# Side-chain swaps in a minibinder against a Salinisphaera DUF302 protein

The target is a DUF302 domain-containing protein from unclassified Salinisphaera, possibly a single domain of it.

Target sequence: MSQSATQRKRLPAGALTRALLSVVLATAVTACTQDPSAADLRYARSTDKPVADVMIDLELAITQENFAITARNNLGDPIRRRGHPDFPDAYIVSFCNLEYARRAIDIDPALMVYMPCKVTVLAQGETVLIQTYLLPEALAAEGAVGFAREVNSILRGIVDFAASGD

Starting binder sequence: PPSFLKDMENYDPRDIQELFRLLAEARRAGGIDPETKKQIREVVKRLMPSSAGDEEDVQRFLSPFFQFAMGADEAERAFFYSPYDQ

This is the structural model for those sequences.
């Protein structure tokens, strides 16, 4: 009586439940390990050049692409004056081109939330970090993907020029 | 006249002329090679003495100057560097 009930597949039911949980967990782990670059719109470079050299090269890179600088924010100085004397040099440079802005708005008004374009510059000990935020390329509007790729190619070039050595 | 032109009166005219020459050469060549980039930076450093007070004010001088010399679109300059812009 007892052996037939014990042999009636409690192990198989438990094994099937564990196998299903293992498959679900493995699938979830695989989904969580998606390529970070596909979800990360940040484009960054580091250089050994001094911050002053980076800032000059950055302004030149922006203007040679026919962009106008609309704002320069020195974060480092004010933060140091607020009682953080060791805070590193940090800048945000904002820039715009009216024809690119017009095209973006005509193609997909949602792109306005990414305006103006910005590049950040942060001293990190012996190196300087130069970053921008790219436009998303997963867009439904007709022509938006091609436009975003065009602008992103320019933004990468600006960062690369600012970071490059002599 | 744009304010950056008045600021040019305080600088060695040979450095201003050299900066214009380098920027015009870069524009004519369709880009800036590494040696020209270095030369532009060295001239800019001579124009921006380290004791000149607020470096942000000096940098504000240089961006309009680069755009003027690099041939930035007149509409871009009028929009962003108009005396009525904040």
């Amino acid at each position: 009586m007892s052996q037939s009930a014990t042999q009636r597949k409690r192990l198989p039911a438990g094994a099937l439940t564990r196998a299903l949980l293992s498959v679900v967990l493995a699938t979830a782990v695989t989904a969580c390990t998606q390529d970070p670059s596909a979800a990360d719109l940040r484009y960054a470079r580091s250089t050994d050049k001094p911050v002053a050299d980076v800032m000059i090269d950055l302004e030149l890179a922006i203007t040679q692409e026919n962009f106008a600088i609309t704002a320069r924010n020195n974060l480092g100085d004010p933060i140091r004056r607020r009682g953080h004397p060791d805070f590193p040099d940090a800048y945000i440079v904002s820039f715009c081109n009216l024809e690119y802005a017009r095209r973006a708005i005509d193609i997909d008004p949602a792109l306005m939330v990414y305006m103006p374009c910005k590049v950040t510059v942060l001293a990190q000990g012996e190196t300087v970090l130069i970053q921008t935020y790219l436009l998303p390329e997963a867009l439904a509007a007709e022509g938006a993907v091609g436009f975003a790729r065009e602008v992103n190619s320019i933004l990468r070039g600006i960062v690369d020029f600012a970071a490059s050595g002599d | 006249p744009p304010s950056f032109l008045k600021d040019m009166e305080n600088y060695d005219p040979r450095d201003i002329q050299e900066l214009f020459r380098l920027l015009a050469e870069a524009r004519r060549a369709g880009g800036i090679d590494p040696e020209t980039k270095k030369q532009i930076r060295e001239v800019v450093k001579r124009l921006m003495p380290s004791s000149a007070g607020d470096e942000e004010d000096v940098q504000r001088f240089l961006s309009p100057f680069f755009q003027f010399a690099m041939g930035a679109d007149e509409a871009e300059r009028a929009f962003f560097y108009s005396p009525y812009d904040q």

All structures and binding changes described here are computed predictions rather than measurements.

## 1. Y81L

The Y81L mutant performs on a par with the starting design in silico. Y81, in binder helix 5, hydrogen-bonds to the backbone of target I69, whereas leucine makes no lasting contact. The bond from binder S63 to target E59 also disappears. Neither loss appears costly, and the starting design remains the incumbent.

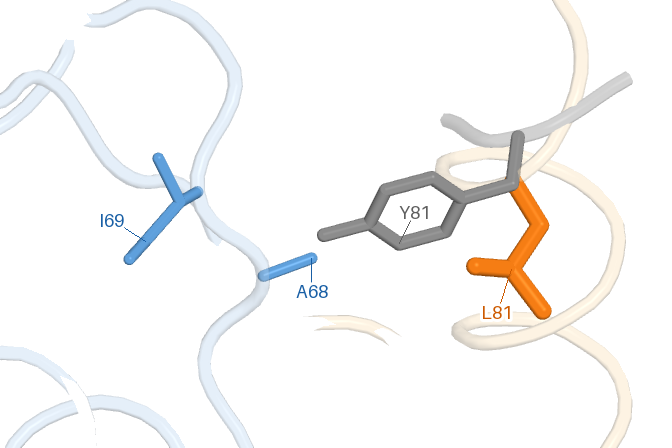
Binder swap Y81L near target A68 and I69, with the old side chain gray, the new one orange and target residues blue. These views use one predicted model apiece and draw its polar contacts as dashes; only those that persist from model to model count as bonds in the text.

## 2. I40R/E56Y/R60E/F80Y

The I40R/E56Y/R60E/F80Y mutant underperforms in silico and is dropped. In the incumbent, I40 of helix 3 rests against target L60, and F80 of helix 5 covers target A68, T70, C96 and L98. In helix 4, E56 grazes target N74 and R60 lies near the similarly charged target R72. The mutant cannot be placed reliably, so its contacts are unknown. Adding charge or a hydroxyl at largely nonpolar sites may hurt, but no single swap can be blamed.

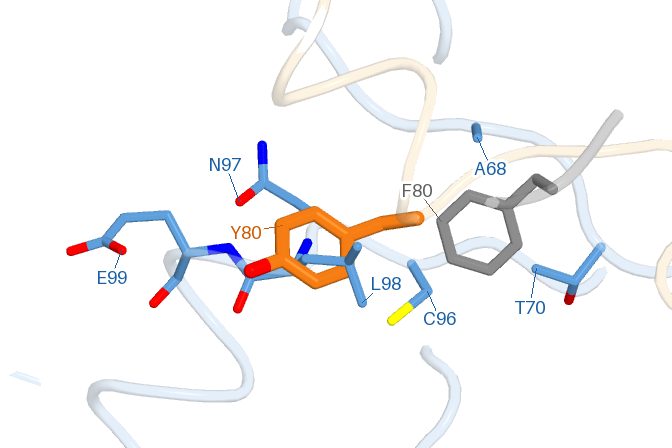
F80Y, with the mutant overlaid on the earlier pose, beside target A68, T70, C96 and L98.

## 3. R41Y/F66Y

R41Y/F66Y underperforms the incumbent by a wide margin in silico and is discarded. Binder R41, in helix 3, forms salt bridges with target D53, D57 and D166 and leans on I56. Binder F66, in helix 4, lies against target E59, L60 and T63. The mutant's binding mode is uncertain. Tyrosine cannot supply the charge of R41 and adds a polar group to F66, so either swap could be responsible.

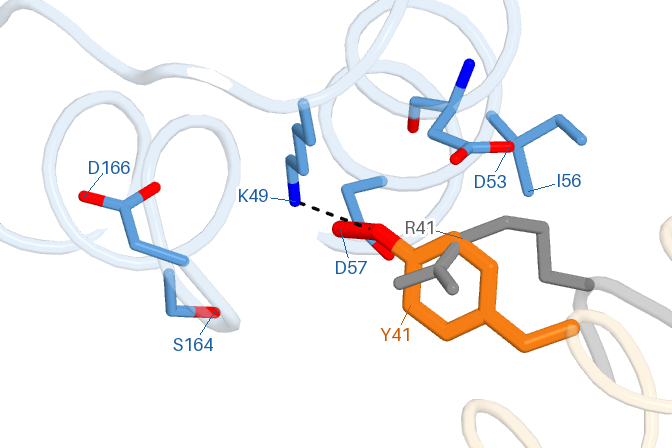
R41Y among target K49, D53, I56, D57 and D166.

## 4. F66R

On its own, F66R also underperforms severely in silico, and F66 is retained. No dependable pose emerges for the mutant. Although target E59 might seem a natural partner for arginine, the original ring also covers target L60 and T63. The likely inference is that this site needs nonpolar contact and tolerates a partly buried charge poorly.

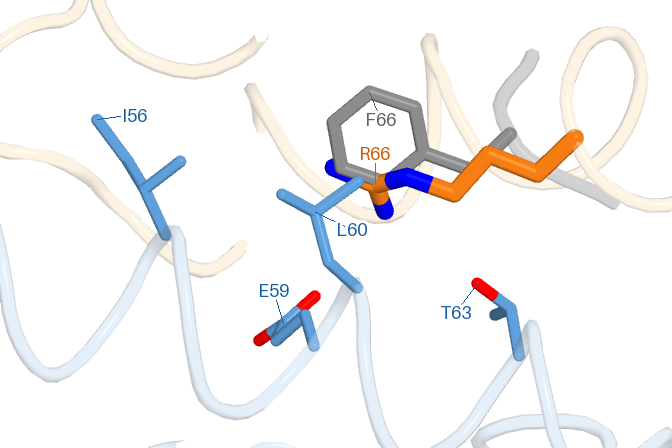
F66R beside target I56, E59, L60 and T63.

## 5. A72K

A72K leaves performance essentially unchanged in silico. This binder loop position goes from brushing target N66 to resting against it and forming a backbone hydrogen bond. Meanwhile, binder R41 loses its salt bridge to target D53, and binder Q67 loses contact with target T63. Gains and losses may cancel, and the swap is not adopted here.

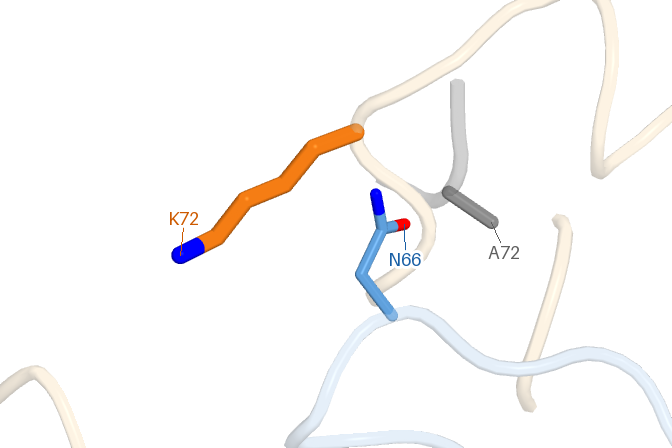
A72K next to target N66.

## 6. A75M

The A75M mutant matches the incumbent in silico and is not carried forward. Alanine at this position in binder helix 5 only skims target L98, and methionine does the same. The longer nonpolar side chain evidently finds little additional surface to cover.

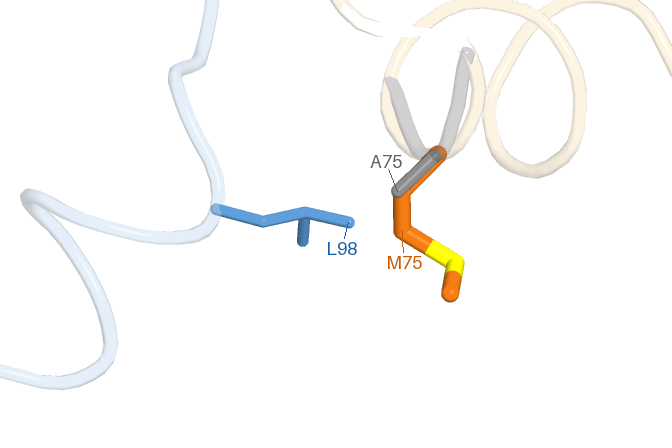
A75M near target L98.

## 7. R60K

With R60K, performance in silico stays level, so the incumbent stands. Binder R60 places a positive charge near target R72, while lysine keeps the charge and makes only glancing contact there. The salt bridge from binder R41 to target D53 is lost as well. Any relief of repulsion seems too small to matter or is offset.

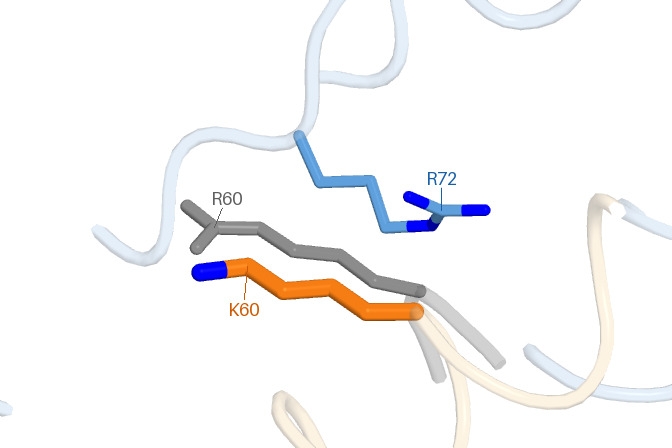
R60K near target R72.

## 8. F79V

F79V neither outperforms nor underperforms in silico, and it is set aside. F79 in binder helix 5 lies against target L98, whereas the shorter valine has no persistent partner. In this background the ring appears dispensable, perhaps because neighboring binder F80 also covers target L98.

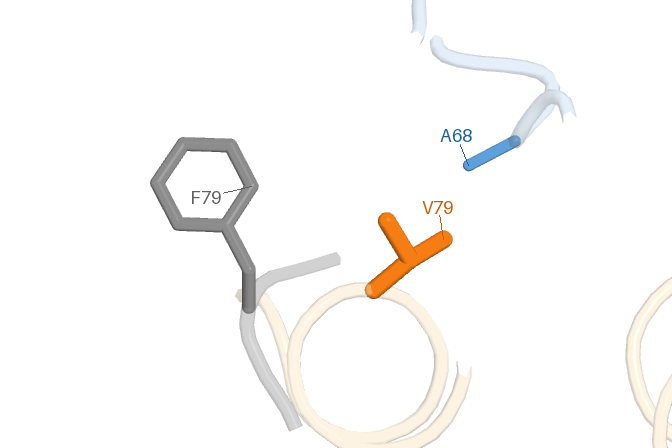
F79V near target A68, with the old binder overlaid on the new pose.

## 9. Y81I

Y81I ties with the incumbent in silico and is not kept. Isoleucine gives up the hydrogen bond to the backbone of target I69 and only grazes that residue. Binder L62 gains contact with target I56, while binder S63 loses its bond to target E59. Together with Y81L, this suggests that the tyrosine contributes little.

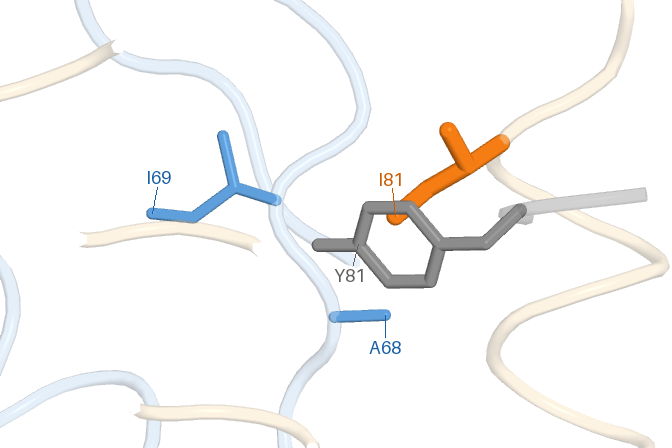
Y81I beside target A68 and I69.

## 10. R41K/D73S

The R41K/D73S mutant underperforms in silico, leaving the incumbent in place. Its position on the target is poorly defined. Lysine preserves the charge of binder R41 but lacks the broad guanidinium group, which can engage target D53, D57 and D166 together. Binder loop residue D73 has only marginal contact with target N66. R41K is therefore the more plausible cause, although it is not tested alone.

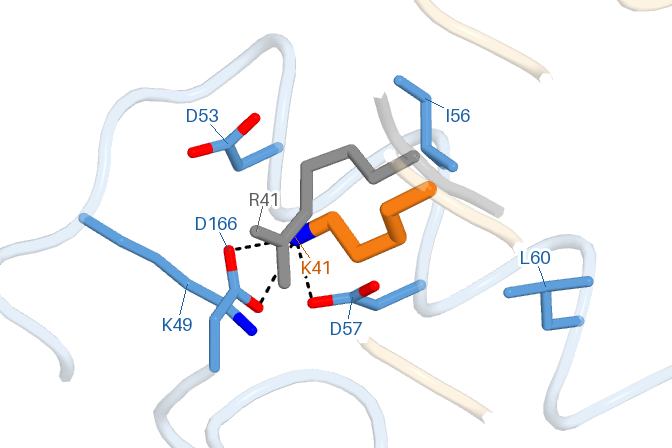
R41K among target K49, D53, I56, D57 and D166.

## 11. K37R/G71I

K37R/G71I outperforms the starting design in silico and becomes the incumbent. In binder helix 3, R37 retains the lysine's salt bridge to target D57 and its contacts with target F161 and S164. It adds a salt bridge to target D166 and a hydrogen bond to the backbone of G165. In the binder loop, I71 settles against target T63, N66 and A68, where glycine had no stable contact.

Elsewhere, binder R41, E55 and V58 gain contact with target D57, N74 and R72, respectively, while binder Q67 loses its bond to the target F67 backbone. Both the wider polar network and the added side-chain bulk could help, and their shares cannot be separated.

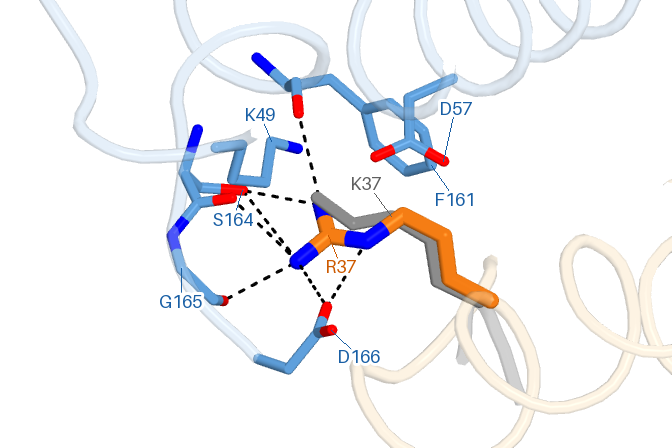
K37R with target D57, F161, S164, G165 and D166.

## 12. F68H/E76Q

Against the new incumbent, F68H/E76Q underperforms in silico and is rejected. Position 68 in binder helix 4 stays clear of the target with either side chain. In helix 5, E76 contacts target N97 and L98 and hydrogen-bonds to the backbone of L98 and E99. Glutamine bonds to the backbone of C96 and L98 instead.

Binder D54 also approaches the similarly charged target D77, and binder Q59 loses its bond to the target R72 backbone, though binder I71 gains contact with target F67. A carboxylate may suit these backbone amides better, but H68 could also disturb the binder's own fold.

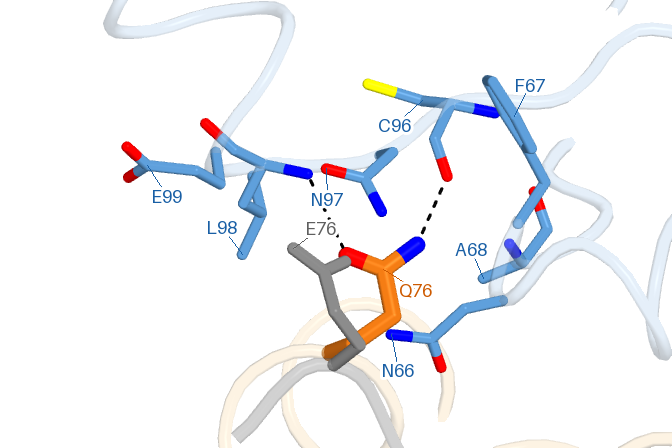
E76Q beside target C96, N97, L98 and E99.

## 13. P34F/R37K

P34F/R37K likewise underperforms in silico, so P34 and R37 stay. Position 34 in binder helix 3 touches target D166 as either residue. Reverting to K37 removes the salt bridge to target D166 and the bond to the G165 backbone. Binder E55, V58 and Q59 lose contacts around target R72 and N74, while binder F80 gains one with target C96. The result is consistent with a preference for arginine at 37, though replacing the proline may contribute.

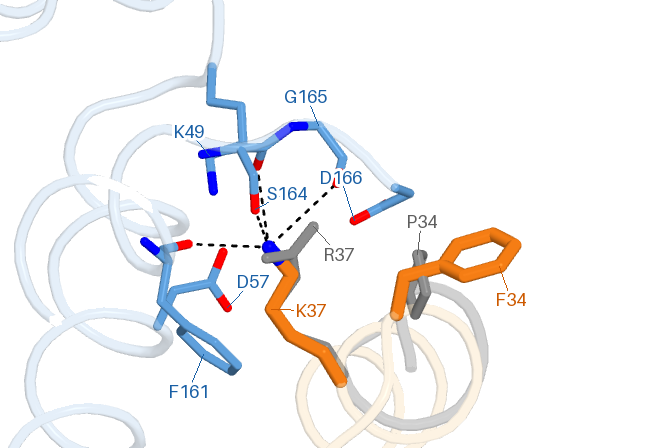
R37K and P34F near target D57, F161, S164, G165 and D166.

## 14. F79Y

The F79Y mutant underperforms in silico and is not retained. Both rings lie against target L98, so the local contacts do not explain the decline. Further away, binder V58 and Q59 lose their contacts with target R72. Since valine was tolerated at 79 in the starting design, the added hydroxyl or bulk may be a liability, possibly by shifting the pose.

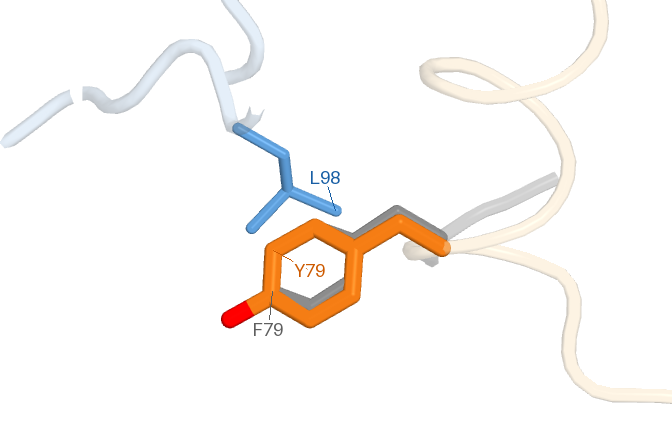
F79Y against target L98.

## 15. F4L/Q59W/A72K/P83L

F4L/Q59W/A72K/P83L outperforms the incumbent in silico, and all of its swaps are carried forward. In binder helix 4, Q59 hydrogen-bonds to the backbone of target R72, whereas W59 spreads across target I56, E59 and R72. L83 in helix 5 reaches target T70, which proline did not. K72 keeps the existing backbone bond to target N66, and position 4 in helix 1 remains away from the interface.

Binder E56 gains contact with target N74, and binder D73 with target N66. Binder I32 loses target Q64, R37 loses its bond to the target S164 backbone, and R41 loses its salt bridge to target D53. The broad indole and the leucine plausibly bury more surface, and A72K alone was neutral earlier, but no swap is isolated as the cause.

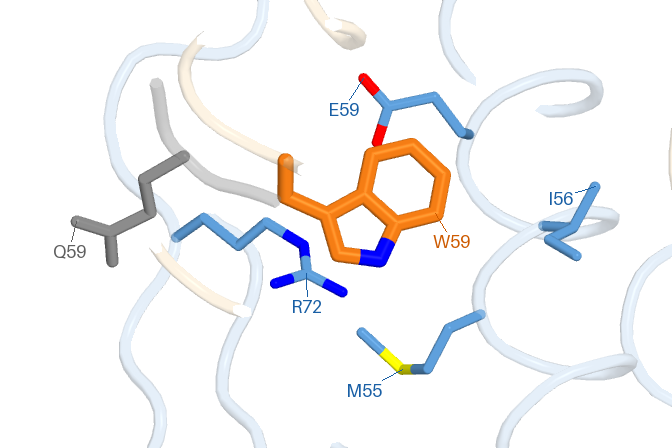
Q59W with target M55, I56, E59 and R72, with the old binder overlaid on the new pose.

## 16. F80A

In silico, F80A outperforms the incumbent and replaces it. Binder F80 covered a broad patch in the starting design, but by this stage it only skims target A68. Alanine sits snugly against that residue. Removing an underused ring may let helix 5 settle closer to the target, a benefit that may depend on the swaps already made.

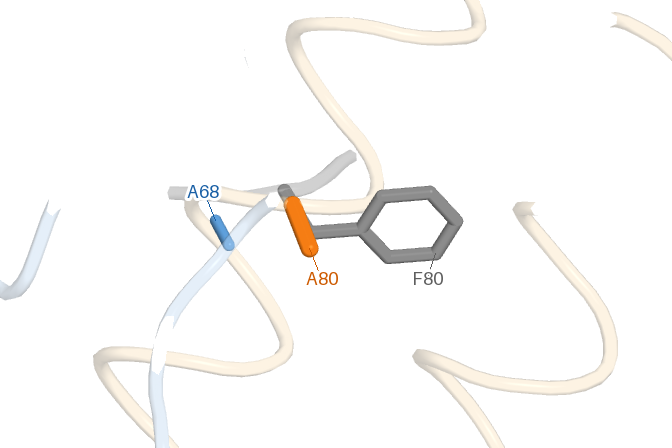
F80A against target A68.

## 17. F66M

The F66M mutant outperforms the incumbent in silico and is adopted. Methionine contacts target E59 and L60, just as phenylalanine does. Binder R37 gains a bond to the target F161 backbone and binder E56 a salt bridge to target R72, while binder E55 loses a bond to target Y91. A flexible nonpolar chain may fit better than a rigid ring. That reading agrees with the poor showing of arginine here and of the mutant containing F66Y.

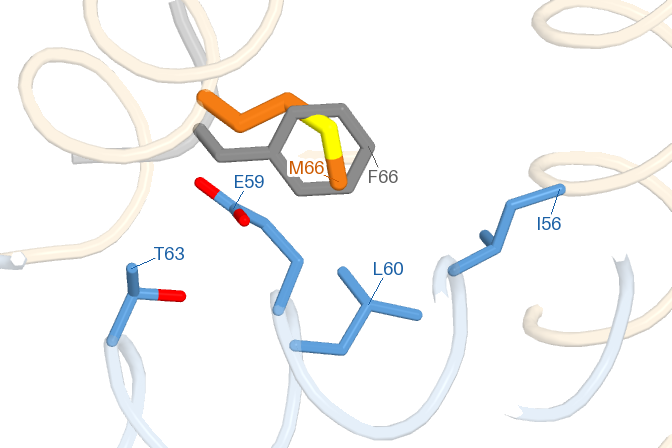
F66M beside target I56, E59, L60 and T63.

## Overall best design

The best design combines F4L/K37R/Q59W/F66M/G71I/A72K/F80A/P83L. It greatly outperforms the starting design in silico, and its interface is predicted with confidence.

Final binder sequence: PPSLLKDMENYDPRDIQELFRLLAEARRAGGIDPETRKQIREVVKRLMPSSAGDEEDVWRFLSPFMQFAMIKDEAERAFAYSLYDQ

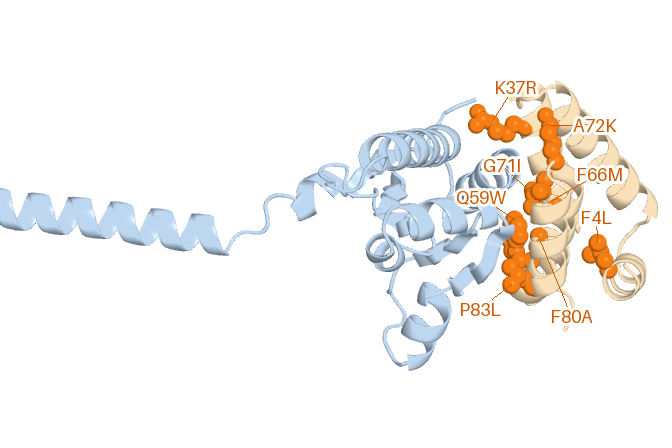
The final complex, with the target pale blue, the binder pale orange and side chains that differ from the start as orange spheres.

## What the target wants from a binder

The predictions favor arginine at binder positions 37 and 41, facing the acidic patch of target D53, D57 and D166, supported by binder K45. Every mutant that removes either arginine underperforms, even with lysine, although each carries another swap.

Along the target helix bearing I56, L60 and T63, the predictions favor nonpolar cover from binder I32, I40, V44, W59, M66, M70 and I71. The clearest evidence is at binder position 66, where methionine is preferred and arginine is strongly disfavored.

In helix 5 of the final binder, F79 occupies the patch of target A68, T70, C96 and L98 originally covered by F80. This arrangement favors a small residue at binder position 80, with L83 reaching target T70. Binder E76 bonds to the backbone of target L98 and E99, and binder E56 pairs with target R72. Binder positions 60, 75 and 81 appear tolerant of the swaps tried singly.

The predictions argue against placing charge on the nonpolar core of the interface, adding a hydroxyl to binder F79, or weakening the arginine network at the target's aspartates.